A nanobody against an MTH865 family protein

The target, an MTH865 family protein from Haloarchaeobius, or possibly one domain of it: MDDDAVERELRAQLTAALESAEYPVADPFDLVPAIPGGPQTRFEVGEERYSAMELAVRLADYQSFPYESVDEVVDDVIAAMREEGLL

The starting nanobody, 124 residues long: QVQLVESGGGLVQTGDSLRLSCAASGRTGLIPLDGWFRQAPGKERELVAAIWVGSPFTYYADFAKGRFTISRDNAKNMLYLRMSSLKPEDTAVYYCAAVPRRRRSGGYYLRTYWGQGTQVTVSS

Folding the sequences together gives this model.
Amino acid sequence: MDDDAVERELRAQLTAALESAEYPVADPFDLVPAIPGGPQTRFEVGEERYSAMELAVRLADYQSFPYESVDEVVDDVIAAMREEGLL
Amino acid sequence: QVQLVESGGGLVQTGDSLRLSCAASGRTGLIPLDGWFRQAPGKERELVAAIWVGSPFTYYADFAKGRFTISRDNAKNMLYLRMSSLKPEDTAVYYCAAVPRRRRSGGYYLRTYWGQGTQVTVSS
């Protein structure tokens, strides 16, 4: 699976998980509870899996609230994962 | 501005129990998310357990379910991990992590702080 396909599939997963939040999201407490599967929700990245809770802890330094849309938060998560070598 | 100090590690035998502690100090403020990670030699750091304080969700990695319990004492700024039924596979350096919420104009940002780690060695 090429890198573009991995990112595209991850973006779809993140979007589906985070689209239920009420935007704009100014407080991280409003984002994580909106995930339908909760903090145990897993995201597939190639052959690896990461839970929402694990990503929240590892990527926190890259996130900056408020987020105006799901695309904005997903873009930041994708960029953060690249910086951490997870994507 | 936040310091985390783990303690309680050591050498134990298969089947033993152990309680790890993490003391948070400095400008901690509200800490909505903290947890424990571990790293065995030659492996990547992996999440063990975490707790989301504002909505009291707990998370456990599959290997920890039924054996480990995460808990928090907010009055003392202490995070704990009680580990039971320890196996040689649990041998690792255990790190606590804390993600305090920081205020900025118009919103919040998050920052992760890590402890220096405590060694847990489980012999056969």

Both chains are numbered sequentially, without an antibody numbering scheme. The site was a largely helical surface, with the target's P28, F29, V32, M53, V57 and A60 forming a nonpolar patch bordered by D27, P39, Q40, D61 and F65. The nanobody covered it with all three CDRs and some framework. Every structure and binding effect described here was computed, and none was measured.

The first round tried L110→N in CDR3. Seemingly, the variant's predicted affinity was far below that of the starting design. The leucine had rested against the target's P28 and A60, whereas the asparagine variant could not be placed on the target with confidence. Asparagine is similar in size, but its amide needs hydrogen-bond partners that these side chains cannot supply, which probably accounted for the loss.

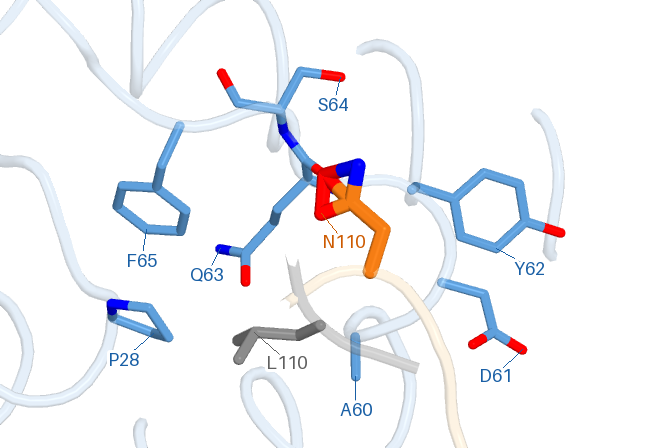
L110→N near the target's P28, A60 and F65, with the old side chain gray, the new one orange and target residues blue. In every panel, a dashed line is a polar contact in that particular model; only those that persist from model to model count as bonds in the text.

Next came T112→L, also in CDR3. Against the starting design, the advantage in predicted binding went to the variant. The threonine had hydrogen-bonded to the backbone of the target's V57. Leucine packed against that valine instead and kept the main-chain hydrogen bond to the target's D61. Nonpolar contact apparently served better here than an exposed hydrogen bond competing with water. This became the working design.

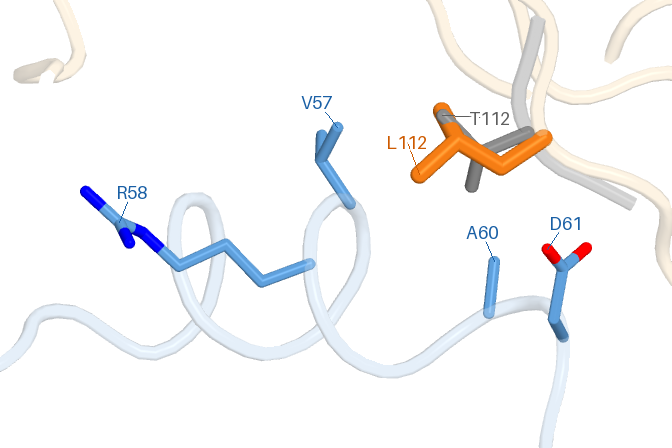
T112→L beside the target's V57, R58, A60 and D61.

With F57→S/G107→R, predicted affinity rose sharply. In CDR2, the phenylalanine had lain against the target's P33 and P39, while the serine made no lasting contact. The binder's W52 left the target's F29 and gained G38, P39 and A52, as though removing one ring had let the other settle in. In CDR3, arginine reached the target's P66, which the glycine had only brushed. Neither mutation was tested alone, so the credit could not be divided. Both joined T112→L in the working design.

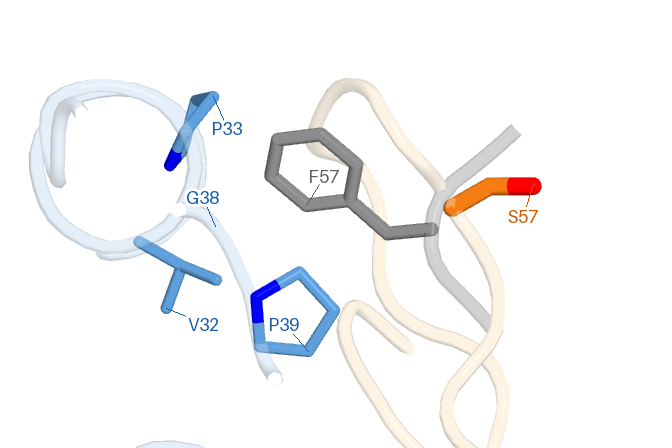
F57→S with the target's V32, P33, G38 and P39.

For the W52→F variant, the modelled interface bound far worse than the working design's. The tryptophan had spanned the target's V32, I35, G38, P39, A52 and M53. Phenylalanine kept only M53 of these and turned to F29 and P33, while the binder's neighbouring V53 lost the target's F29 and V32. A single ring was presumably too small to fill the space the indole had occupied.

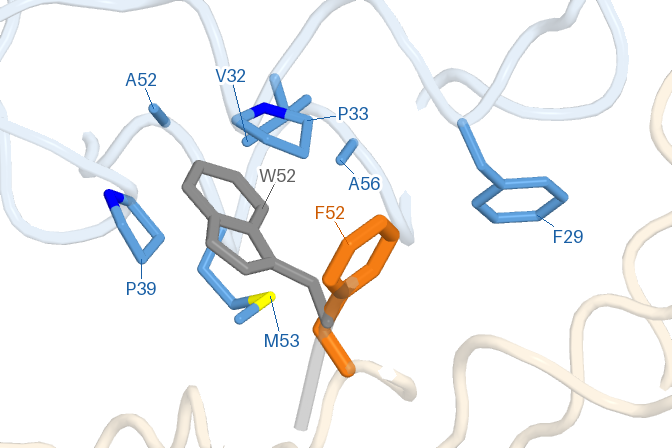
W52→F among the target's F29, V32, P33, P39, A52 and M53.

The binder with W52→F/Y108→L was predicted to underperform the working design by a wide margin. The phenylalanine touched just F29 and M53 on the target. Leucine at 108 preserved the backbone pairing with the target's F65 and packed against that residue, but gave up the tyrosine's contacts with D27 and P28. Since W52→F was already costly alone, the leucine's own effect stayed unclear.

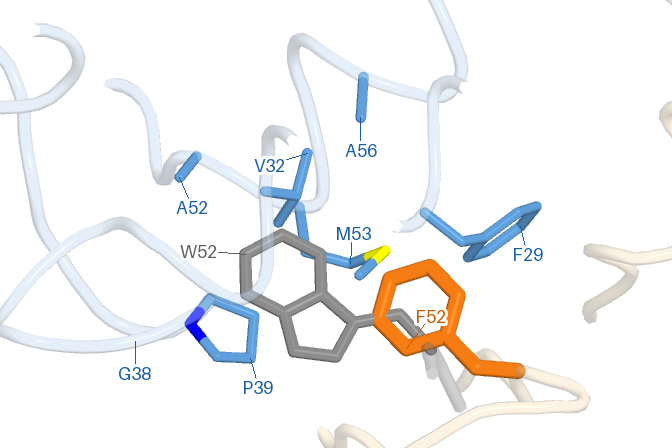
W52→F, from the pairing with Y108→L, near the target's F29, V32, P39 and M53.

The following round made P100→A in CDR3, and the computed affinity came out far lower than the working design's. Neither residue held a steady contact with the target. Elsewhere, the binder's L30, L47 and W52 lost the target's F29, M53 and G38, respectively, though R107 gained hydrogen bonds. Proline restricts the backbone, so it may have been holding the loop in a useful shape.

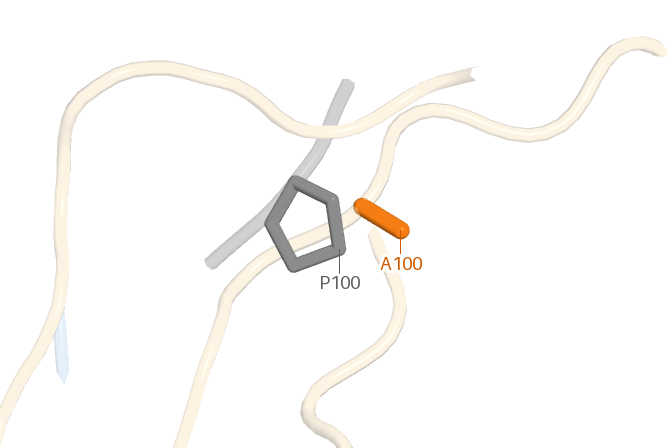
P100→A, with no target residue near enough to be drawn.

Comparing P32→I/W52→F with the working design, predicted binding strongly favored the working design. The isoleucine, in CDR1, added the target's P28 to the proline's contact with F29. The phenylalanine, however, touched only F29 and P33 and kept none of the tryptophan's partners. The extra CDR1 contact did not appear to make up for that.

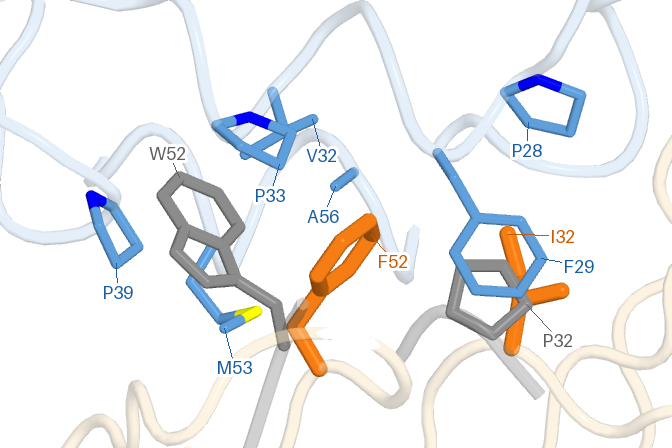
P32→I/W52→F with the target's P28, F29, V32, P33 and M53.

With W52→F/Y109→H, the expected affinity fell steeply. Histidine at 109 hydrogen-bonded to the target's S64, which the tyrosine had only grazed. The phenylalanine again sat against the target's F29, P33 and M53, away from G38 and P39. The smaller ring could have accounted for the drop, but this round could not separate the two mutations.

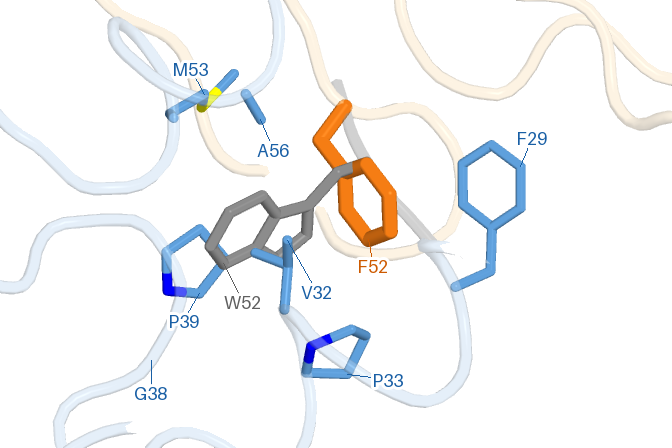
W52→F, from the pairing with Y109→H, near the target's F29, V32, P33 and M53.

For G54→H in CDR2, the interface was predicted to bind much less well. Histidine packed on the target's P33, which the glycine had scarcely reached. Meanwhile the binder's W52 shifted toward P33 and lost the target's G38 and A52. Added bulk, or the loss of glycine's backbone freedom, may have displaced the loop and the tryptophan with it.

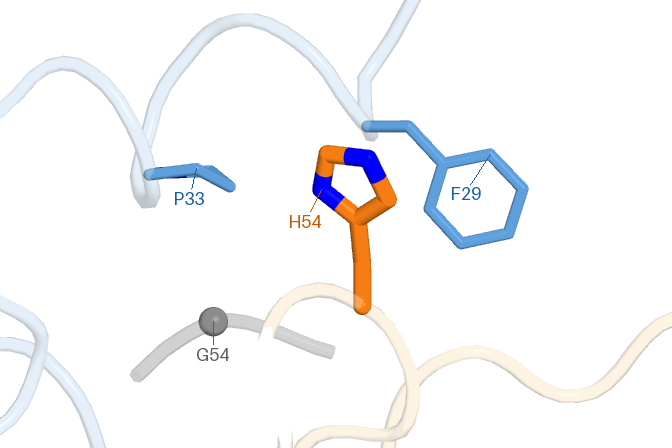
G54→H near the target's F29 and P33, with the old binder laid onto the new pose.

The binder with Y109→H alone fell far short of the working design in predicted binding. This time the histidine made no hydrogen bond and, like the tyrosine, only skimmed the target's Q63 and S64. The binder's L30 lost the target's F29, and W52 lost G38 and A52. The local contacts did not explain so large an effect; the tyrosine may have supported the shape of CDR3.

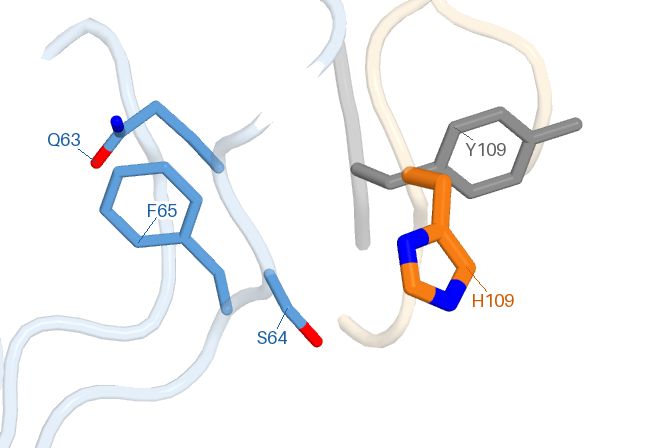
Y109→H beside the target's Q63, S64 and F65.

The S105→G/R111→K variant seemed, by prediction, to have about the same affinity as the working design. Position 105 had no stable contact as either serine or glycine. Lysine at 111 kept the positive charge and, like the arginine, stayed at the fringe of the target's D61. Little changed at the interface, and the pair was not carried forward.

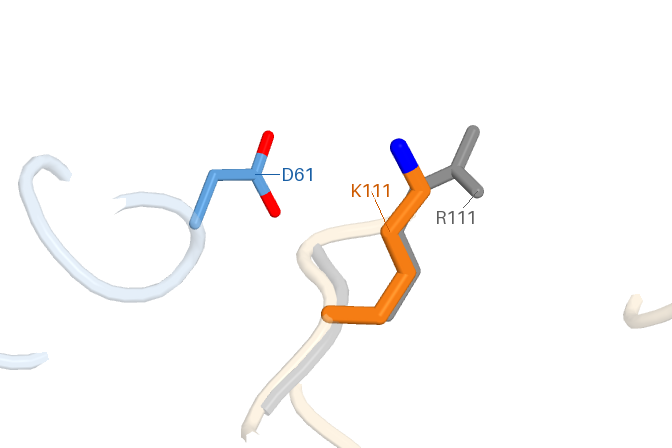
R111→K next to the target's D61.

For P32→I by itself against the working design, the computed advantage lay with the working design. Isoleucine again touched the target's P28 as well as F29, but the binder's R101 lost its packing on F29, and V53 lost the target's V32. The branched side chain may have crowded this corner, or CDR1 may have missed the proline's rigidity.

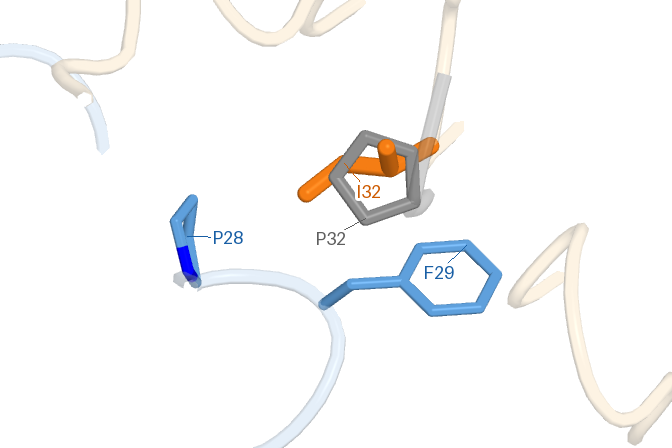
P32→I against the target's P28 and F29.

With P56→G in CDR2, modelled affinity dropped a long way. The proline had packed on the target's P39, and glycine had no side chain to do so. The binder's S57 picked up that contact, but W52 slid from the target's G38 and P39 toward F29 and P33. The proline probably both supplied a contact and stiffened the loop around the tryptophan.

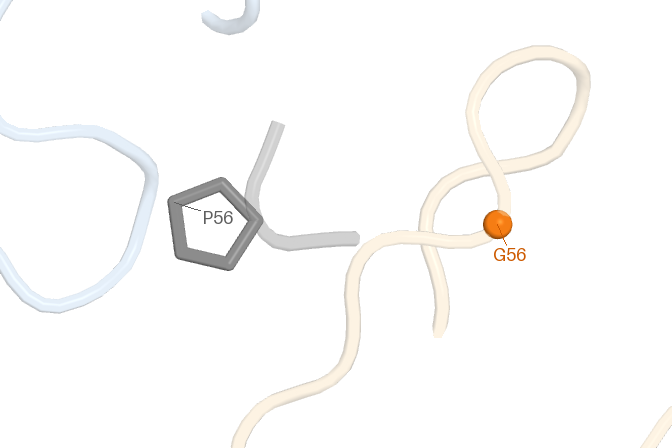
P56→G, with the old binder laid onto the new pose and no target residue within drawing range.

For the W52→R variant, predicted binding was far weaker. The tryptophan's broad contact, from the target's V32 to M53, gave way to a model with no reliable pose. Arginine is long, but it would have put a charge among nonpolar side chains. Taken with the phenylalanine results, this suggested a need for both size and hydrophobicity.

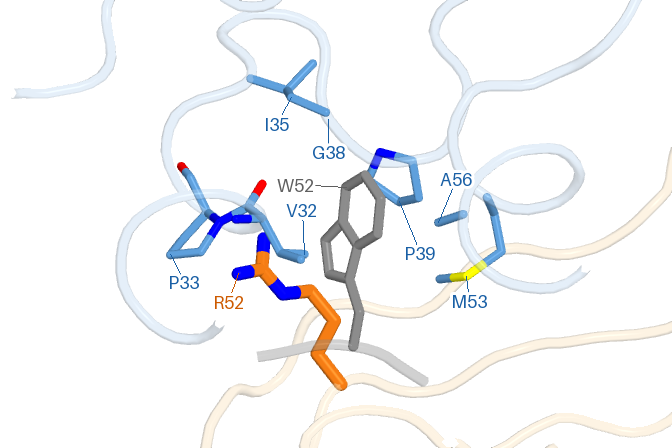
W52→R near the target's V32, I35, P39 and M53, with the variant laid onto the earlier design's pose.

The binder with I31→F in CDR1 was computed to bind far less well than the working design. Isoleucine had lightly touched the target's F29, and phenylalanine found no steady partner. The binder's R111 gained a salt bridge to the target's D61, but L33, W52 and V53 lost the target's A56, A52 and V32, respectively. The ring may have disturbed packing within the nanobody, though the contacts did not establish that.

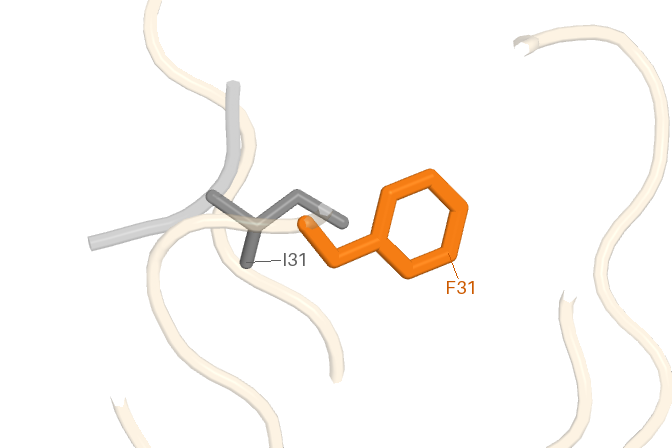
I31→F, with no target residue close enough to show.

The L33→A/Y59→V variant's predicted affinity was also much lower than the working design's. Leucine had covered the target's A56 and V57, while alanine touched only M53. Valine at 59 kept the target's Q40 and M53 but lost the tyrosine's reach to P39 and S51. Both mutations shrank a contacting side chain, and either or both could have been responsible.

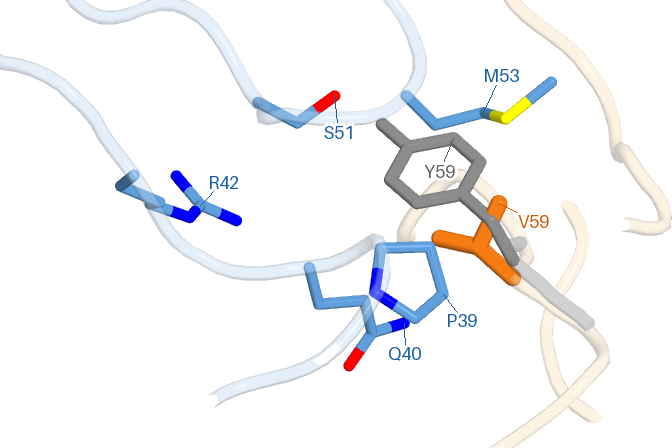
Y59→V with the target's P39, Q40, R42, S51 and M53.

The best design overall carried F57→S/G107→R/T112→L. It had a confidently modelled interface and was predicted to bind far better than the start.

Its sequence: QVQLVESGGGLVQTGDSLRLSCAASGRTGLIPLDGWFRQAPGKERELVAAIWVGSPSTYYADFAKGRFTISRDNAKNMLYLRMSSLKPEDTAVYYCAAVPRRRRSGRYYLRLYWGQGTQVTVSS

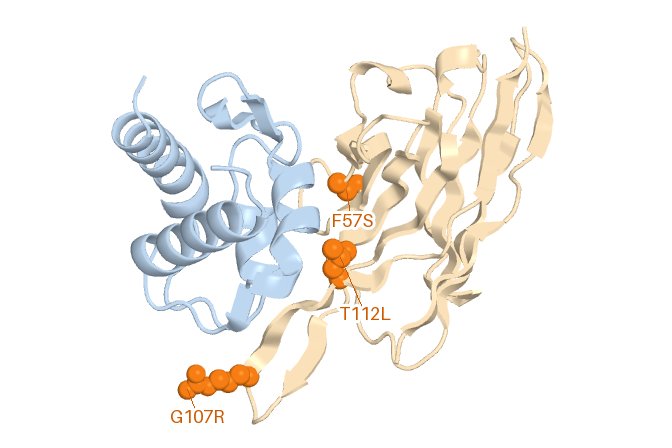
The final complex, with the target pale blue, the binder pale orange and side chains that differ from the start as orange spheres.

For this target, the predictions favor broad nonpolar coverage from well-supported loops. The clearest preferences are tryptophan at binder position 52, lying between the target's V32, P39 and M53, and leucine at 110, against its P28, A60 and F65. Leucine is preferred to threonine at 112, although only its backbone bond to the target's D61 persisted in the final model. Serine at 57 and arginine at 107 are favored as a pair, as are L33 and Y59. The binder's R101 salt bridge to the target's D27 and its Y108 backbone pairing with F65 hold the edge, though neither was tested in isolation.

The predictions argue against polar or charged replacements at binder positions 52 and 110, a smaller ring at 52, and added bulk at 31 or 54. They also favor keeping the binder's Y109 and its prolines at 32, 56 and 100. Residues that hardly touched the target often mattered, and a new contact was of little use when others were lost around W52.